The starting design was a nanobody of 117 residues, and it had no clearly defined way of sitting on its target, the GST N-terminal domain of the glutathione S-transferase domain-containing protein DDB_G0274223 from Dictyostelium discoideum. Every structure and binding outcome described here was computed, not measured.

Target sequence: KVDYIFYTNNTPNTYKIKLILLELEKKHSITFESRYINITKKENYSDEFVKINPNKKVPAIVDQTGEKPFVVFESVSILIYLAQKYNTFL

Starting nanobody: QLQLVESGGGLVQAGGSLRLSCTASGSSYSMGWFRQGPGKEREFVAVINLKDGKKYYVDSVKGRFTISRDNAKNTLYLQMNSLKSEDTAVYYCAAFVPTGGIYQAYWGKGTRVTVSS

Here is the predicted structure of the unmutated complex.
């Protein structure tokens, strides 16, 4: 079980989030897993993904460090969420 | 619905000061300022956590900009001192709200700051 699941379509707007997760892995020993969502195949509309993010958008993260999974979506929201949780801004 | 209204932008000489204001209608967890310069992506400037008052700044503005909140007026401020031409941008107020198990950002329309040499 990893601390964060990172749903991404591997576009430039998602790279900053991956860099931050890698930095947190190094400095705070968090674990994360990237999961690719193929927009061309409409995987963002699948029943499985819609349960995670009803807005059907990437990027999104699932924070699994607490009692219940907590979803954060939109790149700026993800950046601010992680920065505040780990008291660090890049 | 959360609404954010910015004010205080304008034209200022390098080395000068401006104070931006943002009035919010509603509750939020954190508020902050972001900016977008010509031909650039929107970048983080400053954020304040409304529960504990902790403040965070991008390195390029530390010591020059101060974020603050007037809880009675429900108003967020950004005091910008020692302005440089590189601070020229549209400045956006943002509120971050954890509603229904989802952490989401709300944005104002922005206020333009132009720093001339």
């Amino acid at each position: 079980k990893v601390d964060y699941i990172f749903y991404t379509n591997n576009t430039p707007n998602t790279y900053k989030i991956k860099l931050i997760l890698l930095e947190l892995e190094k400095k705070h020993s968090i674990t994360f897993e990237s999961r690719y969502i193929n927009i061309t195949k409409k995987e963002n509309y699948s029943d499985e993904f819609v349960k995670i993010n009803p807005n059907k958008k990437v990027p999104a993260i699932v924070d699994q460090t607490g009692e219940k999974p907590f979803v954060v979506f939109e790149s700026v929201s993800i950046l601010i969420y992680l920065a505040q949780k780990y008291n660090t801004f890049l | 619905q959360l609404q954010l209204v910015e004010s205080g932008g304008g034209l200022v000489q390098a080395g000068g000061s401006l104070r931006l204001s943002c009035t919010a209608s509603g509750s939020s967890y954190s508020m902050g300022w972001f900016r977008q310069g010509p031909g650039k992506e929107r970048e983080f400037v400053a954020v304040i956590n409304l529960k504990d008052g902790k403040k965070y700044y991008v390195d390029s503005v530390k010591g020059r900009f101060t974020i603050s909140r007037d809880n009675a007026k429900n108003t967020l401020y950004l005091q910008m001192n020692s302005l440089k031409s590189e601070d020229t941008a549209v400045y956006y107020c943002a509120a971050f709200v954890p509603t229904g198990g989802i952490y989401q950002a709300y944005w104002g329309k922005g206020t333009r700051v132009t720093v001339s040499s």

Numbering runs sequentially along each chain rather than by an antibody scheme, and residues belong to the binder unless identified as the target's. CDR1, CDR2 and CDR3 are the nanobody's variable loops. Each variant was built from, and compared with, the best design so far, called the working design.

The first variant combined S30→L, at the end of CDR1, with Y103→R in CDR3. With no settled pose, neither original residue had an identifiable partner. S30→L + Y103→R was predicted to weaken binding. The placement remained uncertain, so contacts could not show whether the added hydrophobic bulk or the exchange of a ring for a positive charge was responsible.

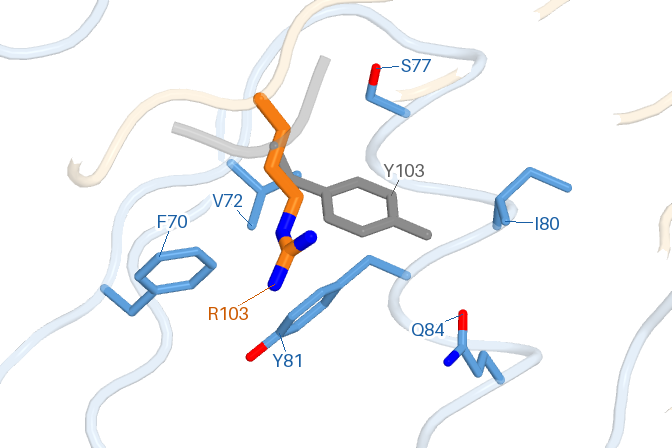
Y103→R near target F70, V72, S77 and Y81, with the old side chain gray, the new one orange and the target's residues blue. The close-ups each come from a single predicted structure, whose polar contacts are dashed; only those that persist from model to model count as bonds in the text.

Next, the small, polar S30 alone became a longer glutamine. When binding was assessed for S30→Q, the variant was predicted to bind less strongly than the working design. Again no reliable pose emerged to explain why.

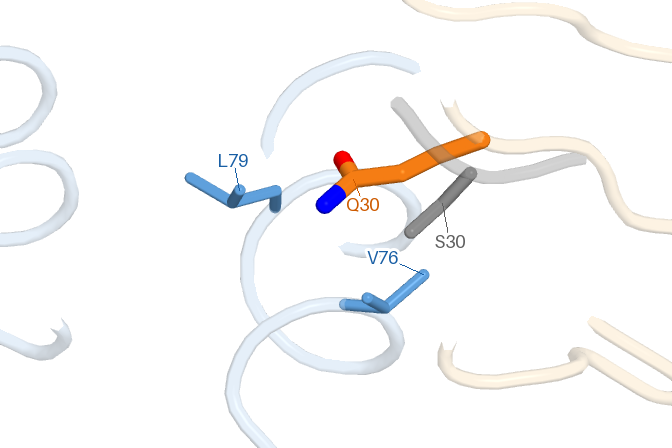
S30→Q near target V76 and L79, with the old binder laid onto the new pose.

P98→T replaced a CDR3 proline that likewise had no assignable contacts. It left the binder's modelled hold on the target tighter. The nanobody now took up a definite position, with T98 resting against target F70. Proline restricts the backbone and lacks an amide hydrogen, so its removal may have let the loop adopt a shape that suited the target. This variant became the working design.

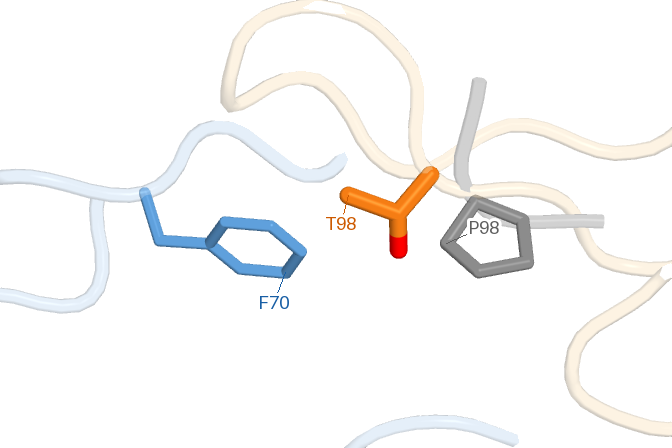
P98→T beside target F70.

F96, near the start of CDR3, lay against V76, S77 and I80 on a target helix. F96→L gave a much worse predicted binder, with no dependable pose. Leucine is also hydrophobic, so this patch probably needed the size and flat face of the aromatic ring.

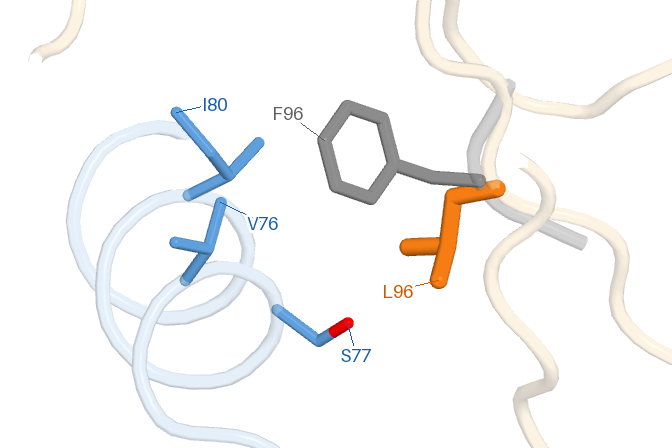
F96→L with target V76, S77 and I80, the variant laid onto the earlier design's pose.

V47→S changed a valine on the strand entering CDR2, where it touched target F89. According to the prediction, the variant bound worse than the working design. Its placement became uncertain, plausibly because a small hydroxyl-bearing side chain covers a phenyl ring less well than valine's methyl groups do.

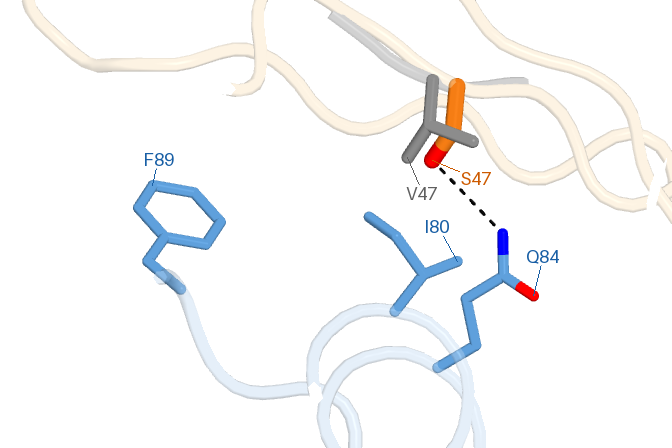
V47→S near target I80, Q84 and F89.

In CDR3, I102 leaned on F73 of a target strand. I102→T had essentially no effect on predicted binding. Threonine met the same ring, suggesting that a smaller, more polar side chain with similar branching could serve here. The working design kept isoleucine.

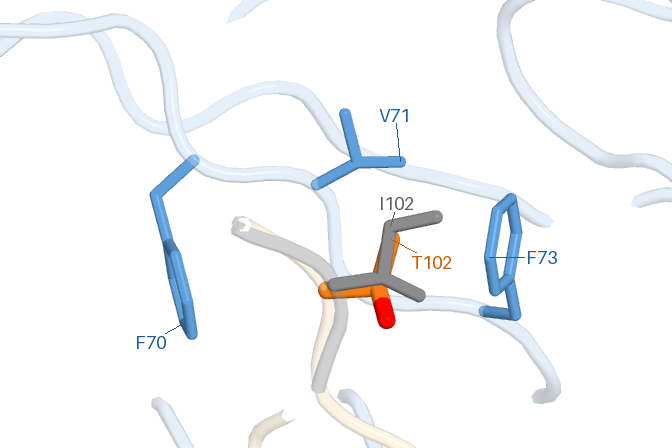
I102→T alongside target F70, V71 and F73.

I48, at the base of CDR2, only grazed target Q84. The I48→L variant was computed to bind about as strongly as the working design and was not kept. Leucine made no lasting contact with the target, so rearranging this side chain probably mattered little to the interface.

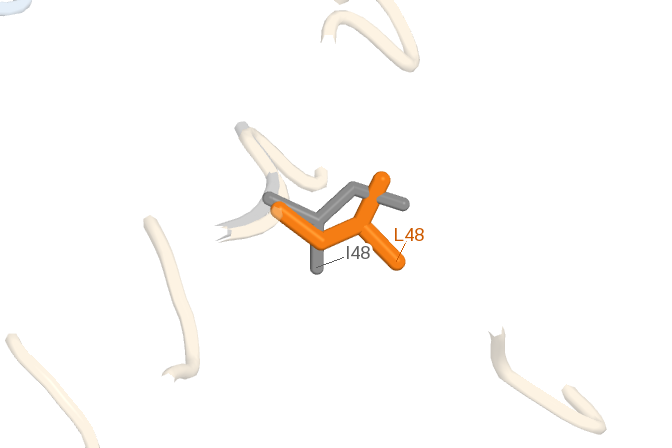
I48→L, with no target residue close enough to be drawn.

T98→D + I102→V altered the CDR3 residues that touched target F70 and F73, respectively. The pair left the predicted hold looser, and the nanobody could no longer be placed reliably. A negative charge beside a phenyl ring was the likelier cause, since position 102 had already tolerated a smaller residue, but the substitutions were not tested separately.

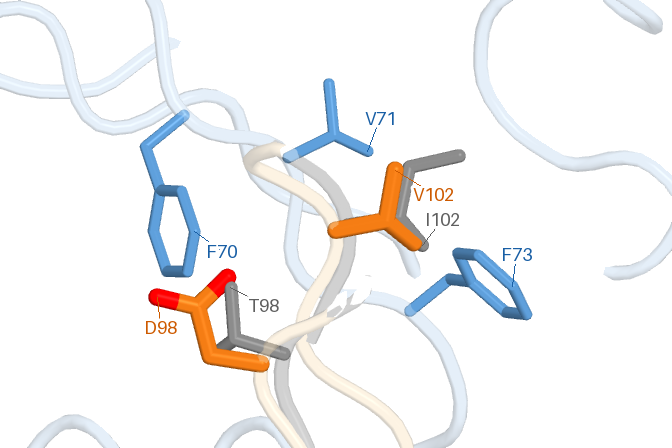
T98→D + I102→V with target F70, V71 and F73.

The same valine was then paired with G101→Y. G101 had formed a hydrogen bond between its backbone and that of target V71, while I102 still met target F73. G101→Y + I102→V made a better predicted binder. Y101 preserved the backbone bond and laid its side chain against target K68 and F70, and V102 stayed on target F73. The extra packing may have helped, although neither substitution could be credited alone. Both were carried forward.

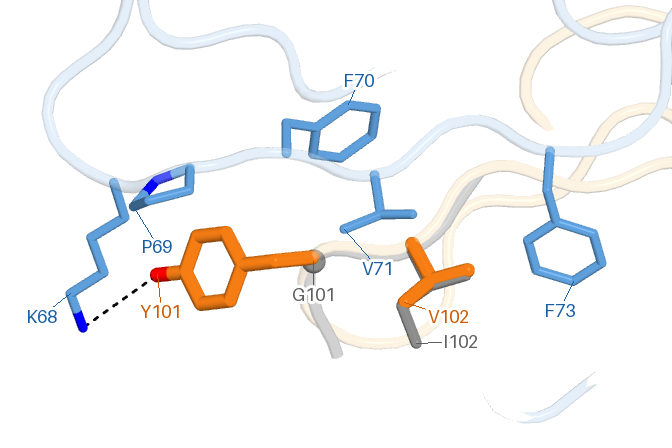
G101→Y + I102→V beside target K68, P69, F70, V71 and F73.

F96→L + Y101→R exchanged the ring on target V76, S77 and I80 and the ring beside target K68 and F70. The prediction had this variant binding far worse than the working design, with no settled orientation. F96→L had been very costly by itself and might have accounted for the loss, leaving the effect of arginine unknown.

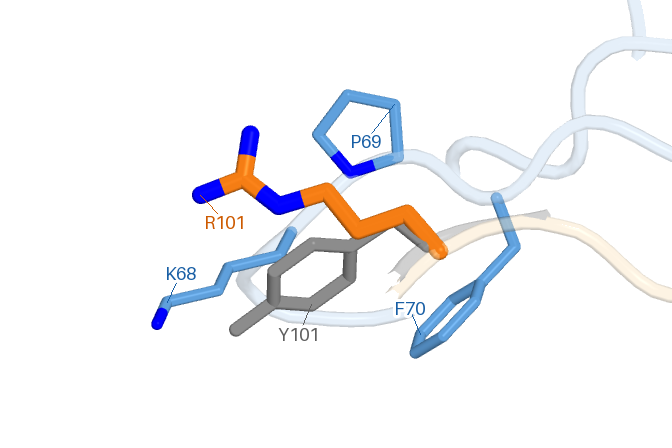
Y101→R near target K68, P69 and F70.

Y101→F removed only the hydroxyl from the ring lying against target K68 and F70. It made no appreciable difference to predicted binding. Phenylalanine retained that packing and the backbone bond to target V71, which suggested that the hydroxyl contributed little. Tyrosine stayed in the working design.

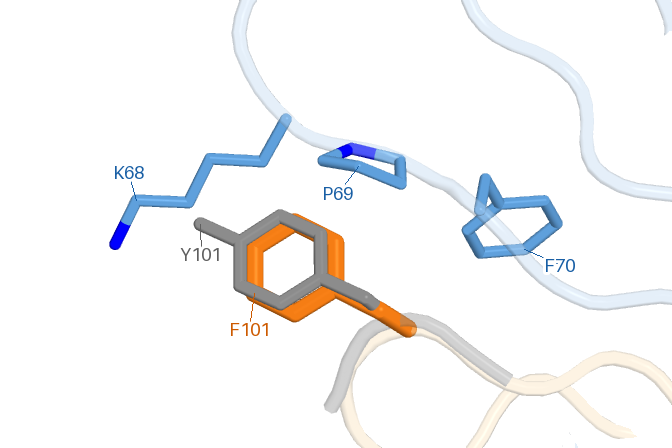
Y101→F near target K68, P69 and F70.

K54→R + A105→P involved separate loops. K54 in CDR2 just brushed target N87, and the backbone of A105 in CDR3 was hydrogen-bonded to target S77. The variant was predicted to bind more strongly than the working design. R54 formed hydrogen bonds with target N87 and the backbone of target Q84, while P105 packed against target E74 in place of the earlier bond. Arginine's ability to bridge polar groups, proline's stiffening of the loop, or both could have explained the gain. Both substitutions were adopted.

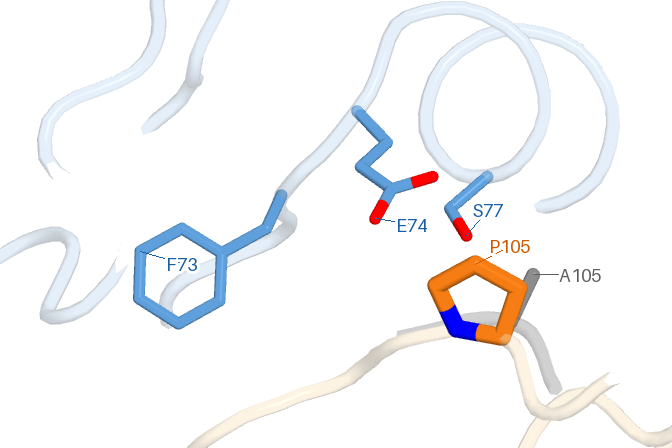
A105→P among target F73, E74 and S77.

G100→I put a branched side chain in the middle of CDR3, where glycine had made only glancing contact with target F70. It left the modelled hold looser. Isoleucine itself scarcely reached that ring, while T98 and Y101 lost their packing on it and Y103 lost its backbone hydrogen bond with target F73. Glycine allows backbone angles that other residues resist, so the substitution probably distorted the loop and displaced its neighbours.

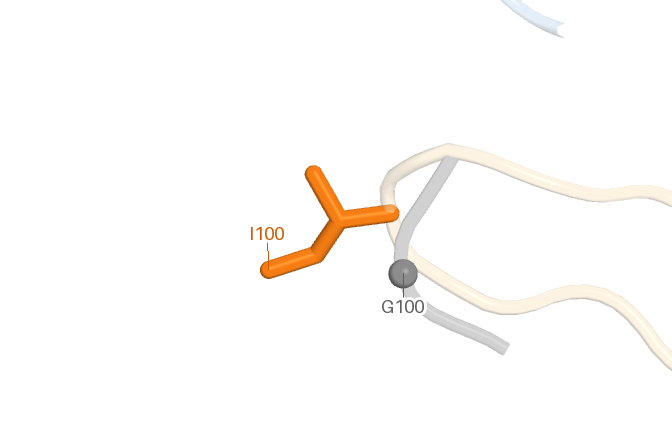
G100→I, with no target residue near enough to be shown.

Y56, on the strand leaving CDR2, was hydrogen-bonded to target N87 and rested on target F89. Y101 still touched target K68 and F70 and bonded to the backbone of target V71. Y56→V + Y101→I produced a far worse predicted binder, whose position on the target was unresolved. Valine has neither the reach nor the hydroxyl of tyrosine, which offered a likely explanation, though isoleucine at 101 may have contributed.

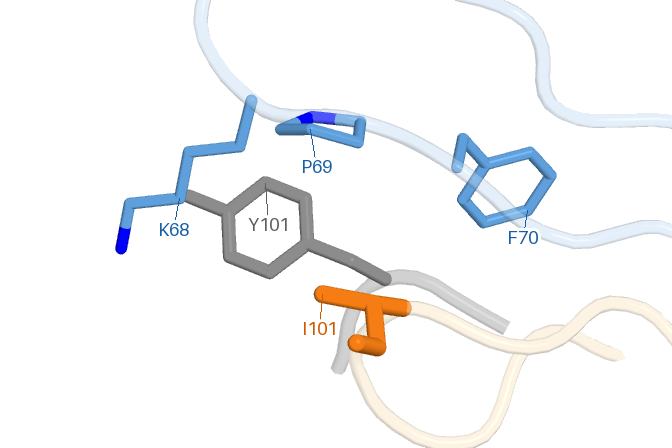
Y101→I near target K68, P69 and F70.

V97→A trimmed a CDR3 residue that had no consistent contact with the target. According to the prediction, the variant bound better than the working design, and it was carried forward. Alanine had no steady partner either, but contacts elsewhere shifted. V102 gained packing on target V71, while Y101 lost its packing on target K68 and F70 and its backbone bond to target V71. These changes did not readily explain the gain, though a smaller side chain may have let the loop settle more comfortably.

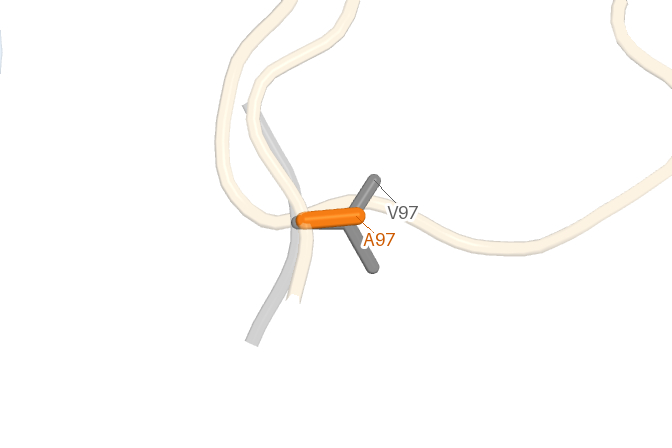
V97→A, with no target residue within drawing distance.

R54→K + Y101→G restored the starting residues at both positions. R54 had been hydrogen-bonded to target Q84 and N87 and packed against the latter, whereas Y101 now only skimmed target V71. The pair improved predicted binding and entered the working design. K54 had no persistent contact and G101 hardly reached target V71, so the contacts did not account for the result. Arginine and tyrosine had each arrived with another substitution, and their convincing interactions had never established that they were needed.

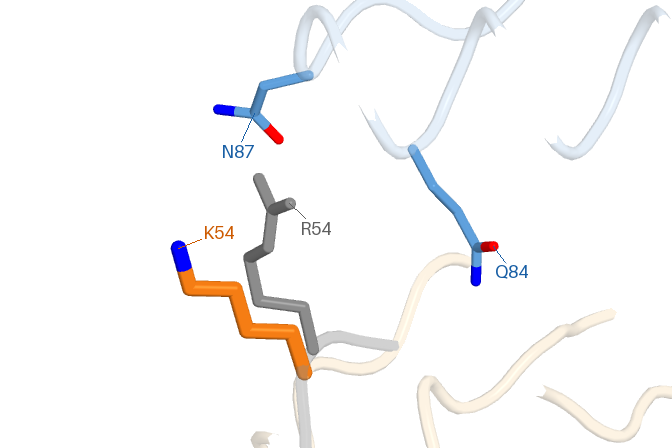
R54→K near target Q84 and N87.

G100→P + G101→M replaced adjacent glycines that lightly touched target P54 and V71, respectively. The variant was computed to bind much less strongly than the working design. P100 found no regular partner, although M101 packed on target K68 and made the backbone bond to target V71, and Q104 gained packing on target F73. Proline may have strained a turn that needed glycine, in keeping with G100→I, but its effect could not be separated from methionine's.

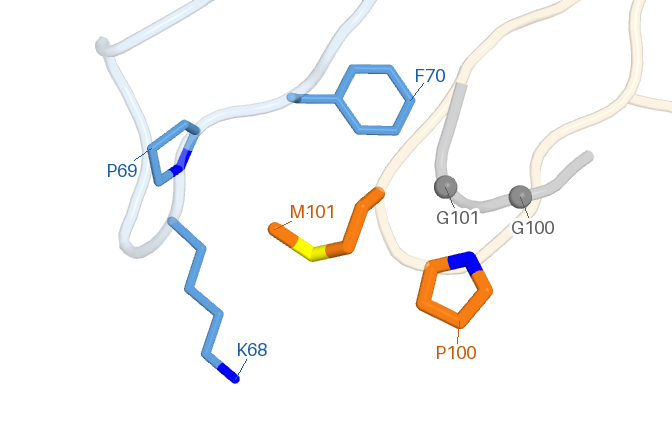
G100→P + G101→M beside target K68, P69 and F70.

By this stage S30 was hydrogen-bonded to target Q84, and Y56 still engaged target N87 and F89. S30→R + Y56→E left the predicted hold far looser, and no trustworthy pose remained. Arginine may have been too large for the serine's place, and glutamate put a charge where a ring had covered hydrophobic surface. Either could have contributed.

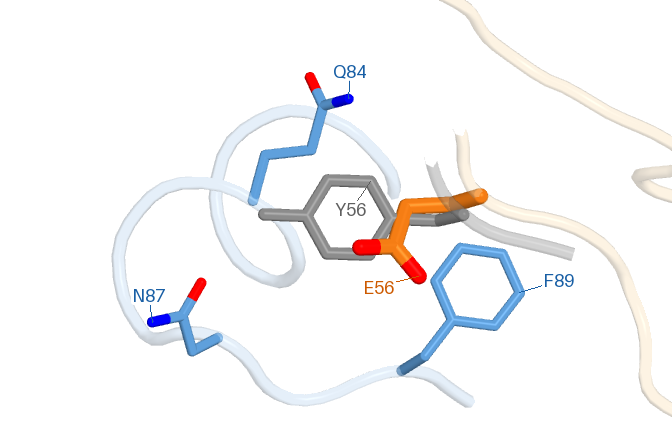
Y56→E near target Q84, N87 and F89.

Q104→T shortened a CDR3 side chain that had marginal contact with target N55, F73 and S77. In the prediction, the variant bound worse than the working design. Threonine did pack against target F73, so the contacts gave no clear reason, although branching next to the backbone may have suited the loop less well.

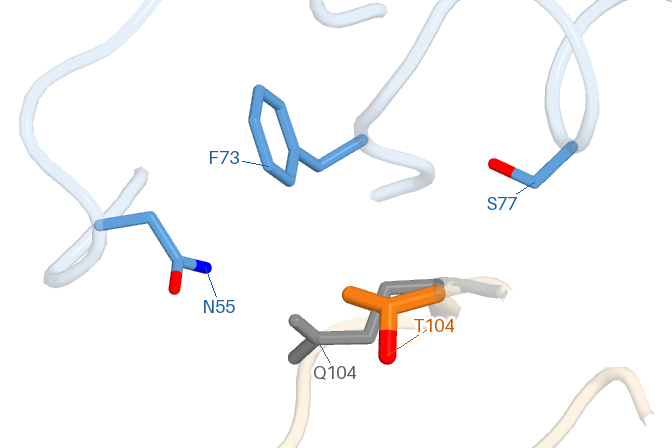
Q104→T among target N55, F73 and S77.

The best design overall was therefore the one obtained with R54→K + Y101→G. It differed from the start by V97→A + P98→T + I102→V + A105→P, all in CDR3. It was predicted to bind far better than the starting nanobody, and its interface was modelled with confidence.

Final nanobody: QLQLVESGGGLVQAGGSLRLSCTASGSSYSMGWFRQGPGKEREFVAVINLKDGKKYYVDSVKGRFTISRDNAKNTLYLQMNSLKSEDTAVYYCAAFATTGGVYQPYWGKGTRVTVSS

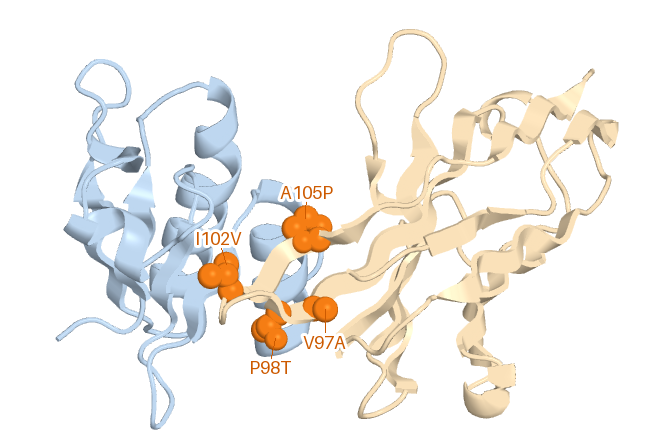
The whole final complex, with the target pale blue, the binder pale orange and the side chains that differ from the start shown as orange spheres.

Taken together, the predictions favored a binder that covered the target's V76, I80 and F89 with aromatic and other hydrophobic side chains. F34, F44, V47, F96 and W107 supplied that surface, with the most direct evidence supporting a ring at 96 and a nonpolar residue at 47. Alongside them, a small polar S30 bonded to target Q84, and Y56 combined packing on target F89 with a hydrogen bond to target N87, although Y56 was never changed alone.

Along the target strand from F70 to F73, the predictions favored a CDR3 shaped to lie close. Y103 paired its backbone with target V71 and F73 and packed against target F70, V72, S77 and Y81. Around it, the preferred loop had alanine at 97, threonine at 98, glycine at 100, a modest branched side chain at 102, glutamine at 104 and proline at 105, against target E74 and S77. Neither arginine at 54 nor a ring at 101 was ultimately required.

The predictions argued against leucine at 96, serine at 47, larger residues at 30 and replacement of G100 or Q104. Less directly, they also disfavored a negative charge at 98 and removal of the tyrosine at 56. Added contacts did not reliably bring better predicted binding, and the target appeared to favor an intact hydrophobic face beside a loop free to fit its strand.